A binder for this site on the flagellar protein FlgN from Simkania had to satisfy several kinds of chemistry at once. Along a mostly helical surface, leucines, methionines and a tyrosine lay among glutamates, lysines, arginines and uncharged polar groups. Covering such a surface shields greasy side chains from water, which is favorable, but it also takes water from polar groups, which then need new partners.

The target sequence was: MSTQKKRQDSRKYDELQALLKQEINLCHEILSQMSQQEYLMLIGELEMRMQLDIDLKPLVKQFNTLEKKRNILTEELLHLAPLHSTLADLLDPIDETDAETMILLEKHQTLVKKIADQKERNNSLQKMIQKEGTLDPMSPALRSHMIYDSKSQKPLLITIDYPNKMN

The starting design, a helical minibinder of 85 residues, was: DDDDDDDDDEAFRRELEKQIFLRQYENLAEFLEDEDDDEALAELEEIAEQLLEAFDNGDFEEIQELHEEFAEFFREFYERRLQKK

In silico complex, binder last:
């Protein structure tokens, strides 16, 4: 059996890790900028918020480019796997390299979800501003917006403290 | 009108700003730890301590100034990475 084929698969897994690390770094940058947009909208600095939309465009473009490369690589790795296999199904948790890849996949999934949640939060604030011109602290919509249960990703009834008076 | 309701609204808004900052801090600290950038992490921790003290003191001008400093620090960090392509 060819050592070249085993080495070629190892190279693909190394490339997968490199892509995941780059995407994770971009996710951190994107999430940080989007969280700053939320703050700027809350304090009424809408021009600075709009500047971050411009700054986010190249980051999102770079992420999409890396995602396309990773999707192609993932299809190549899954080509010989049983039908309906996921990339995680190909990884051996006892192998140190595969264990690192599993950690990167979990970080990536978590960050993508955090970005999606932040985007929804920002869209919600933007809609309030478009309707009312400002953010009103007395608005039930704003008060419910600022509470998430990280497990459920749904707004909870708010109090001043999480979880309010159960200390 | 000097209703106490306005004071409660300001306290609620302050708590929202603090919670947004805490989320930002946690996400950025995780990022800097993943990068093994101890110098940046120490700077982040210093800014965060000052910001949390400003929240406790209710010093809104200081909160805004520190948040802008925080945002500019990380904007410069990210711009350097974009220029490396």
């Amino acid at each position: 059996m060819s050592t070249q084929k085993k080495r070629q698969d190892s190279r693909k897994y190394d490339e997968l890790q490199a892509l995941l690390k780059q995407e994770i770094n971009l996710c951190h940058e994107i999430l940080s900028q989007m969280s700053q947009q939320e703050y700027l909208m809350l304090i009424g600095e809408l021009e600075m918020r709009m500047q971050l939309d411009i700054d986010l465009k190249p980051l999102v473009k770079q992420f999409n480019t890396l995602e396309k490369k990773r999707n192609i690589l993932t299809e190549e790795l899954l080509h010989l796997a049983p039908l309906h296999s996921t990339l995680a199904d190909l990884l051996d948790p006892i192998d140190e390299t595969d264990a690192e890849t599993m950690i990167l996949l979990e970080k990536h999934q978590t960050l993508v979800k955090k970005i999606a949640d932040q985007k929804e939060r920002n869209n919600s604030l933007q809609k309030m501003i478009q309707k009312e011109g400002t953010l009103d602290p007395m608005s039930p919509a704003l008060r419910s917006h600022m509470i998430y249960d990280s497990k459920s990703q749904k707004p909870l009834l708010i109090t001043i403290d999480y979880p309010n008076k159960m200390n | 009108d000097d209703d106490d309701d306005d004071d409660d609204d300001e306290a609620f808004r302050r708590e929202l700003e603090k919670q947004i900052f805490l989320r930002q801090y946690e996400n950025l600290a995780e990022f800097l730890e993943d990068e093994d950038d101890d110098e940046a992490l120490a700077e982040l921790e210093e800014i965060a301590e000052q910001l949390l003290e400003a929240f406790d003191n209710g010093d809104f001008e200081e909160i805004q100034e520190l948040h802008e400093e925080f945002a500019e620090f990380f904007r410069e960090f990210y711009e350097r990475r974009l220029q490396k392509k």

All structures and changes in binding described here were computed predictions, not experimental observations. In each round, a script made one or more mutations in the best binder so far, called the reference.

Round 1 swapped in F31D, D36G, Y78L and L82K, and the binder ended up weaker in the prediction. In the reference, Phe31 on binder helix 1 had rested against target Asn25, His28 and Glu29. On binder helix 3, Tyr78 had met target Glu29 and Ser32, and Leu82 had met target Leu59, while the binder's loop residue Asp36 had no steady partner. The variant could not be placed reliably. Losing aromatic surface was a plausible cause, but no mutation could be singled out.

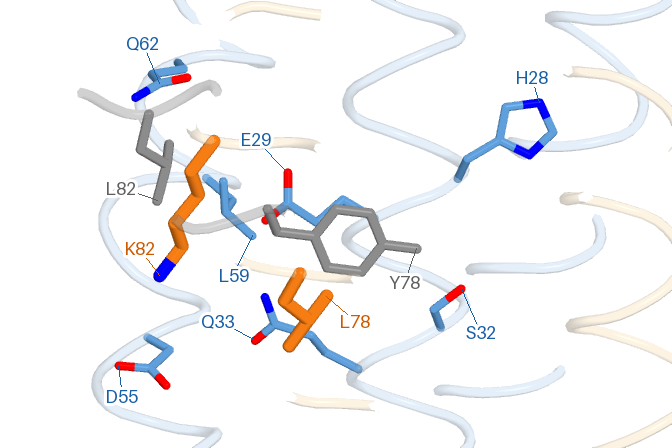
Y78L and L82K near target Glu29, Ser32 and Leu59, with old side chains in gray, new ones in orange and target residues in blue. The close-ups each come from a single predicted structure, whose polar contacts are dashed; only those that persist from model to model count as bonds in the text.

In round 2, the binder bearing I20R, N27G, L28V and Y78F was predicted to stick far worse than the reference. Binder Ile20 had nestled against target Glu38, Tyr39 and Leu42, and binder Asn27 against target Leu31, whereas binder Leu28 only grazed target Ser32. No trustworthy pose emerged. A charge in place of isoleucine and a flexible glycine within a helix were both suspects, perhaps more so than the hydroxyl removed from binder Tyr78.

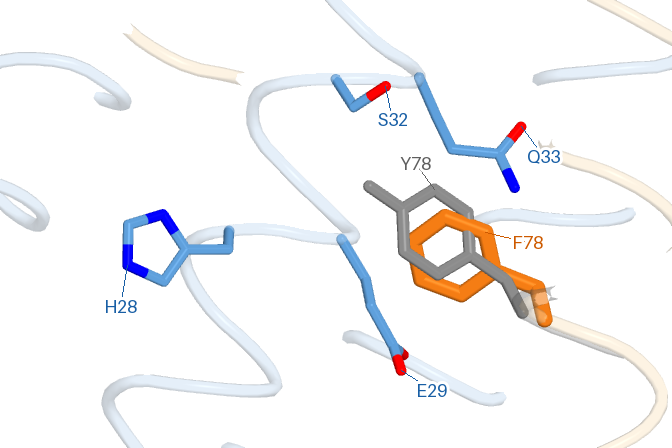
Y78F, overlaid on the reference pose, beside target His28, Glu29 and Ser32.

Round 3 introduced F12V, L16I, R23Q and Y78L, which rendered the modelled binder far less potent at binding. Binder Phe12 had lain against target Pro137 and Arg143, binder Leu16 had touched target Leu42 and Met146, and binder Arg23 had formed a salt bridge with target Glu38. The new arrangement was uncertain. Glutamine cannot supply that charge, and valine and isoleucine branch close to the backbone, which suits helices poorly, so several costs may have added up.

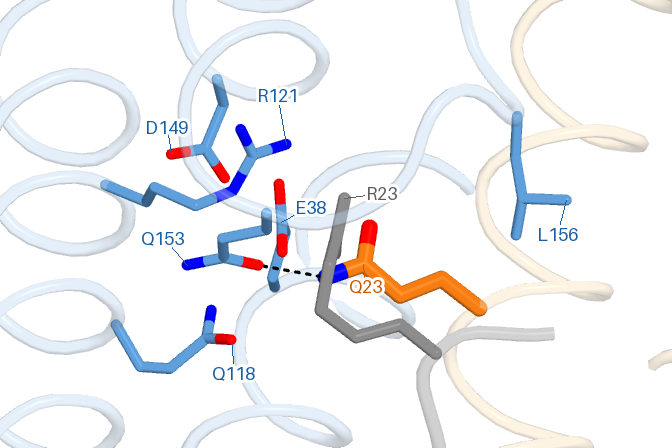
R23Q with target Glu38, Gln118 and Arg121.

Round 4 tried Q19R alone, and on this prediction it made binding stronger. Gln19, on binder helix 1, had no consistent target contact, and the longer arginine merely brushed target Gln153. Elsewhere, binder Gln24 lost its hydrogen bond to the backbone of target Ser35, and binder Phe31 lost touch with target Glu29. The contacts therefore did not explain the gain. This variant became the reference.

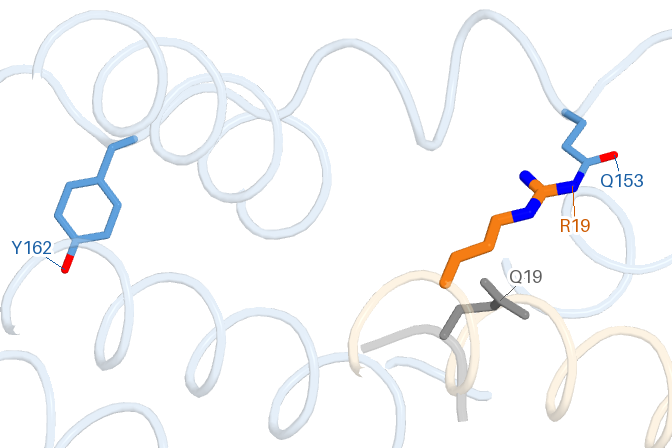
Q19R with target Gln153 and Tyr162.

The round 5 variant, F31D, had far lower predicted affinity than the new reference. The binder's phenyl ring had leaned on target Asn25 and His28, and with aspartate there the complex had no dependable pose. Unlike round 1, this isolated the mutation. A short carboxylate that prefers water was probably a poor substitute for a broad, nonpolar face against histidine.

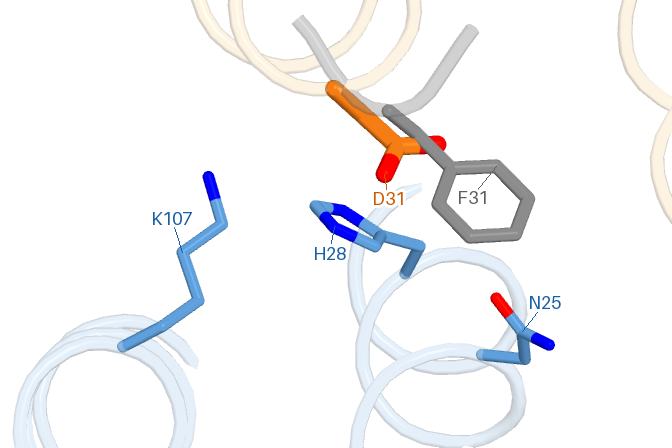
F31D with target Asn25, His28 and Lys107.

For R13T, in round 6, the computed interface bound worse. In the reference, Arg13 on binder helix 1 had reached Met138 in a target loop, whereas threonine touched target Leu42 instead. The shorter side chain apparently gave up the loop for a less useful contact, and its branching may also have disfavored the helix.

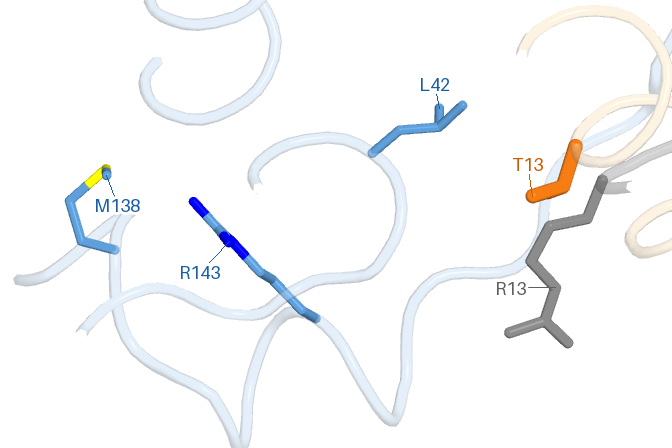
R13T with target Leu42, Met138 and Arg143.

With L16K, R19P, R23I and Y78M swapped in for round 7, the binder came out far weaker in the prediction. Its position on the target was unresolved, leaving only the old contacts as clues. Lysine put a charge where binder Leu16 had met target Leu42 and Met146, isoleucine could not keep the salt bridge to target Glu38, and methionine replaced a ring spanning target His28, Glu29 and Ser32. Proline, which lacks a backbone amide hydrogen, may also have disrupted binder helix 1.

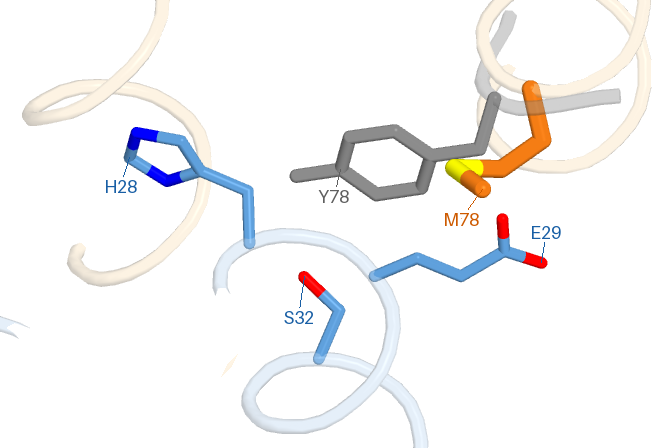
Y78M, overlaid on the reference pose, with target His28, Glu29 and Ser32.

The binder carrying L16Q, R19Y, R23F and R81Y in round 8 was expected to hold the target far less well than the reference. It too lacked a reliable pose. Binder Arg19 and Arg81 had made only glancing contacts, with target Gln153 and Asn25 respectively. Suspicion thus fell on making binder Leu16 polar and removing the charge of binder Arg23, though their effects could not be separated.

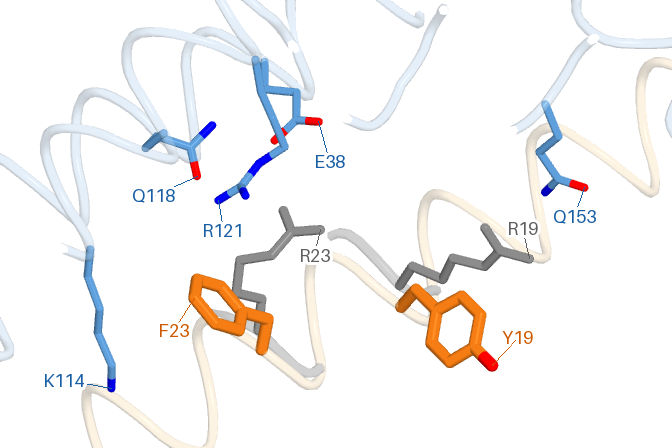
R23F and R19Y, overlaid on the reference pose, near target Glu38, Arg121 and Gln153.

Round 9 combined D9N, E17Q, Q64K and F74N, making the design a more potent binder by computation. On binder helix 1, Asp9 had lacked a steady partner in the reference, but Asn9 settled against target Pro137 and Met138 and hydrogen-bonded to target Arg143. Binder Gln17 kept the glutamate's contact with target Tyr39. On binder helix 3, Lys64 skimmed that tyrosine as glutamine had, and Asn74 touched target Ser32 more lightly than phenylalanine had.

Binder Asn27 also exchanged a hydrogen bond to target Lys114 for bonding to target His28. The new loop contacts offered an attractive explanation, but the credit belonged to the set. All four mutations joined Q19R in the reference.

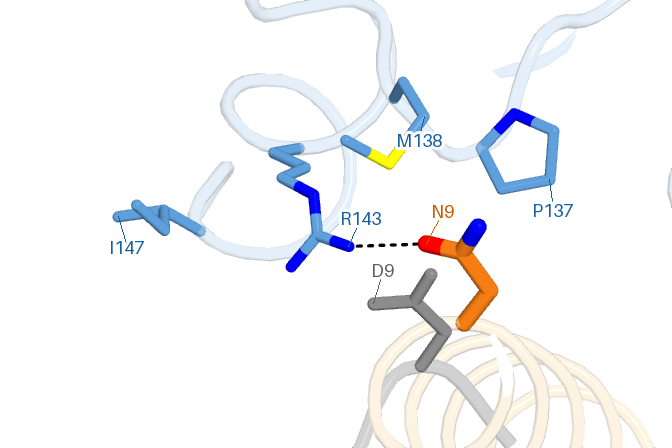
D9N with target Pro137, Met138 and Arg143.

Round 10 brought N9Y, I20H, F31L and D34Q, which on this prediction made binding far weaker. The binder shifted on the target. Its Tyr9 kept only target Pro137, its His20 traded target Glu38 for Gln36 while staying on Tyr39, and its Leu31 retained target His28 but lost Asn25. Binder Gln34 replaced a salt bridge to target Lys107 with a hydrogen bond, and binder Asn27 came away from target Leu31. The fit seemed to have loosened all along the helix.

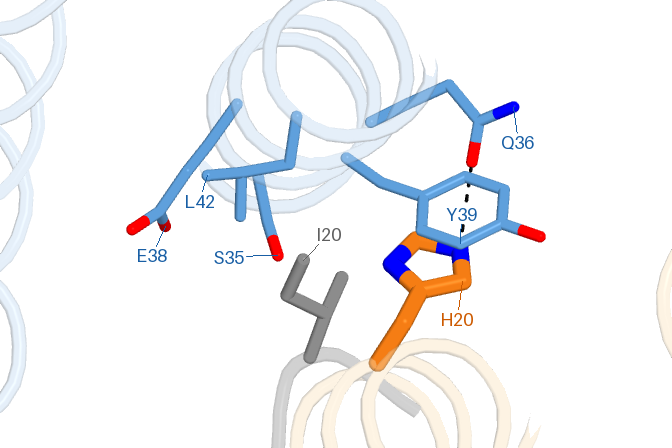
I20H among target Gln36, Glu38, Tyr39 and Leu42.

Predicted affinity was lower for the F12R variant of round 11. Binder Phe12 had fitted against target Leu142, Arg143 and Met146. The arginine touched target Pro137 and Arg143, leaving the leucine and methionine and bringing positive charges close together. Lost nonpolar packing and repulsion were both likely costs. Farther along, binder Asn27 and Tyr78 lost interactions with target His28, and new hydrogen bonds elsewhere evidently did not compensate.

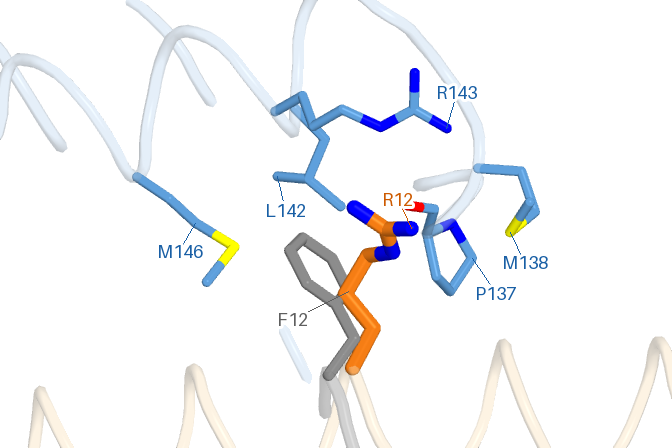
F12R with target Pro137, Leu142, Arg143 and Met146.

For the L16I, Q24R, A71R and R75L variant of round 12, the modelled interface bound far worse. Binder Gln24 had lain on target Ser35 and hydrogen-bonded to target Gln36, which binder Ala71 also just reached. Binder Arg75 had no regular partner. Long arginines may have crowded the space around target Gln36, and isoleucine may have fitted poorly at binder position 16, but without a credible pose these remained guesses.

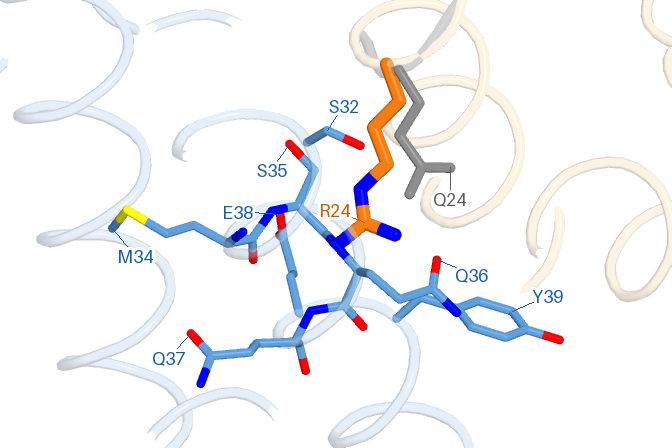
Q24R, overlaid on the reference pose, near target Ser35, Gln36 and Tyr39.

Swapping in A71L alone in round 13 left a weaker predicted binder. Where alanine on binder helix 3 had scarcely met target Gln36, leucine pressed against both that residue and target Tyr39. However, binder Gln24 lost its hydrogen bond to the same glutamine. The added bulk seemed to disturb a polar interaction worth more than the new packing.

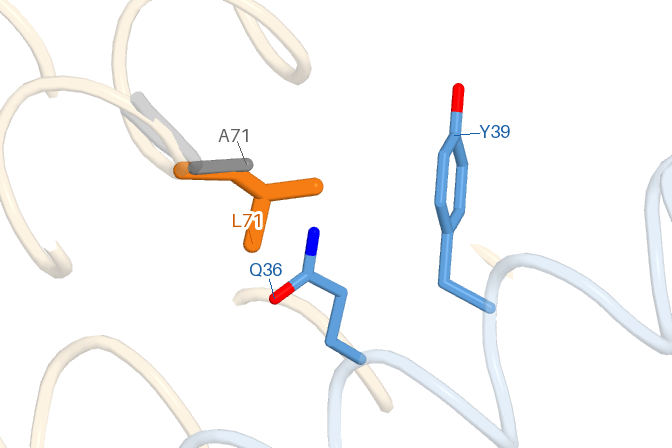
A71L with target Gln36 and Tyr39.

In round 14, the binder bearing D34Q was predicted to stick about as well as the reference. Asp34 on binder helix 1 had made a salt bridge with target Lys107, whereas glutamine hydrogen-bonded to target Lys107 and Asn25. Binder Tyr78 also lost contact with target His28. The apparently even trade suggested that the charge was dispensable, and that the large loss in round 10 owed more to the other mutations. The reference kept its aspartate.

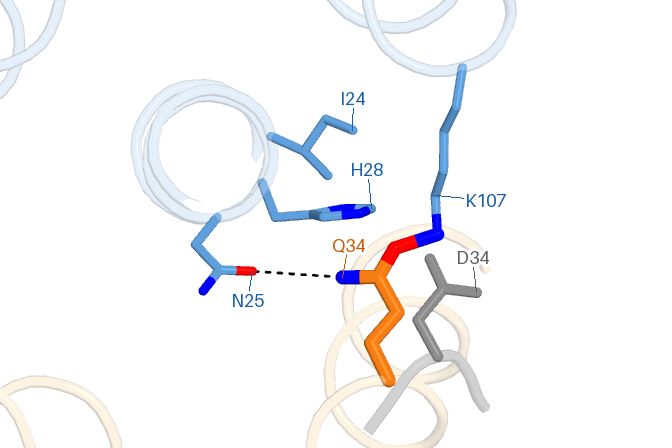
D34Q with target Asn25, His28 and Lys107.

Round 15 applied I20A, F31S, H67Q and Q83A, which left the binder far less potent in computed binding. Binder Ala20 kept target Glu38 but no longer reached Tyr39, and binder Ser31 kept target His28 but lost Asn25. Binder Gln67 still lay against target Tyr39, and binder loop position 83 had no steady contact either way. Binder Gln17 and Arg81 gained interactions, while binder Gln24 lost its bond to target Gln36. Shrinking the nonpolar side chains was the likeliest cause, though it was not isolated.

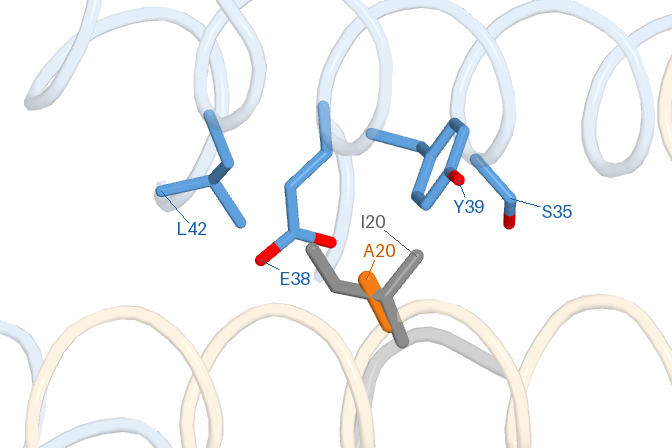
I20A with target Glu38, Tyr39 and Leu42.

Round 16 tested N27Y, and by this prediction it weakened binding. Asn27 on binder helix 1 had hydrogen-bonded to both the side chain and backbone of target His28 while touching target Leu31. Tyrosine kept the leucine contact, reached target Ser35 and Lys114, and hydrogen-bonded to target Arg121, but gave up the histidine. A compact amide perhaps suited this spot better than a large ring with a longer reach.

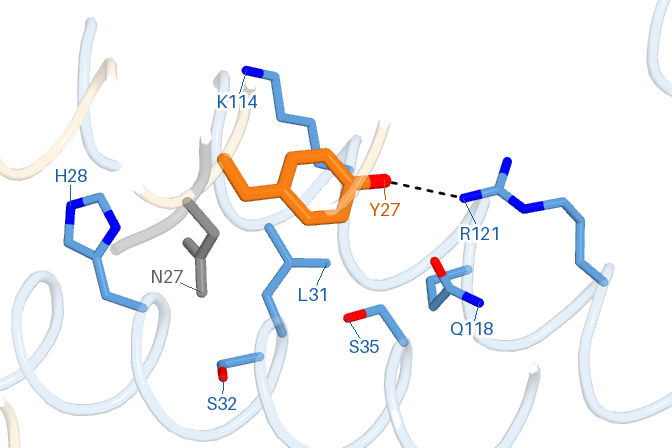
N27Y among target His28, Leu31, Ser35, Lys114 and Arg121.

The L28M variant of round 17 had higher predicted affinity than the reference. Neither leucine nor methionine at this position on binder helix 1 made a lasting target contact, but binder Lys64 gained a salt bridge with target Glu45. Flexible methionine might have adjusted how the binder's helices sat together, although the contacts did not establish that link. The mutation was kept.

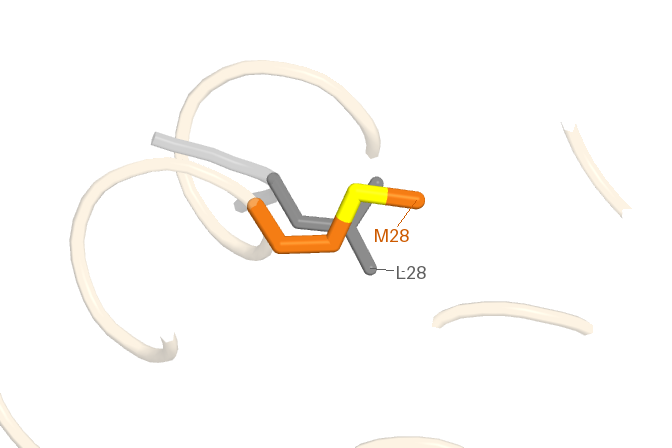
L28M in the binder, with no target residue near enough to be drawn.

That variant was the best design overall. It carried D9N, E17Q, Q19R, L28M, Q64K and F74N, had a confidently modelled interface, and was predicted to bind far better than the start.

Its sequence was: DDDDDDDDNEAFRRELQKRIFLRQYENMAEFLEDEDDDEALAELEEIAEQLLEAFDNGDFEEIKELHEEFAEFNREFYERRLQKK

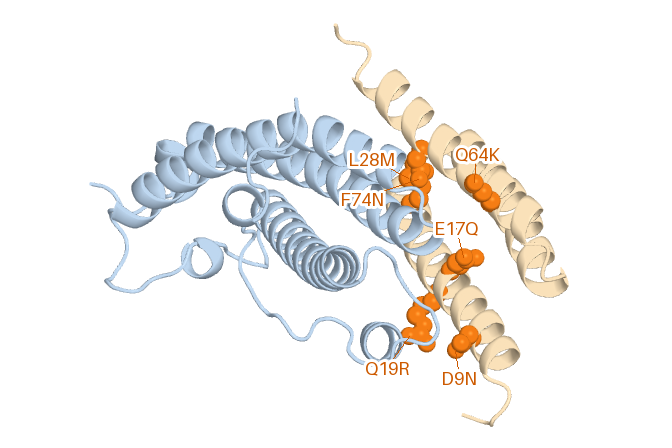
The whole final complex, with the target in pale blue, the binder in pale orange and side chains that differ from the start as orange spheres.

The predictions favored a binder whose first helix carried most of the interface on a stripe of nonpolar side chains. Its Phe12 and Leu16 covered the patch formed by target Leu42, Leu142 and Met146, its Ile20 lay against target Glu38, Tyr39 and Leu42, and its Phe31 met target His28. Single mutations supported both phenylalanines, while the case for the leucine and isoleucine rested on combined changes.

Around that stripe, the favored design placed polar partners: Asn9 and a long Arg13 by the target loop holding Pro137, Arg23 opposite target Glu38, Gln24 bonded to target Gln36, a compact Asn27 by target Leu31, and Glu30 opposite target Lys114. Either aspartate or glutamine served at binder position 34. Binder helix 3 added Lys64 for target Glu45, His67 for target Gln36 and Tyr39, and Tyr78 over target His28, Glu29 and Ser32. Binder Met28 helped without a steady target contact, and binder Arg19, also beneficial, ended up bonded to the backbone of target Met146.

The changes to avoid, on these predictions, were arginine or aspartate in place of the binder's Phe12 or Phe31 respectively, a short branched residue at its position 13, extra bulk at its positions 27 and 71 and, less certainly, small or polar replacements for its Leu16 and Ile20.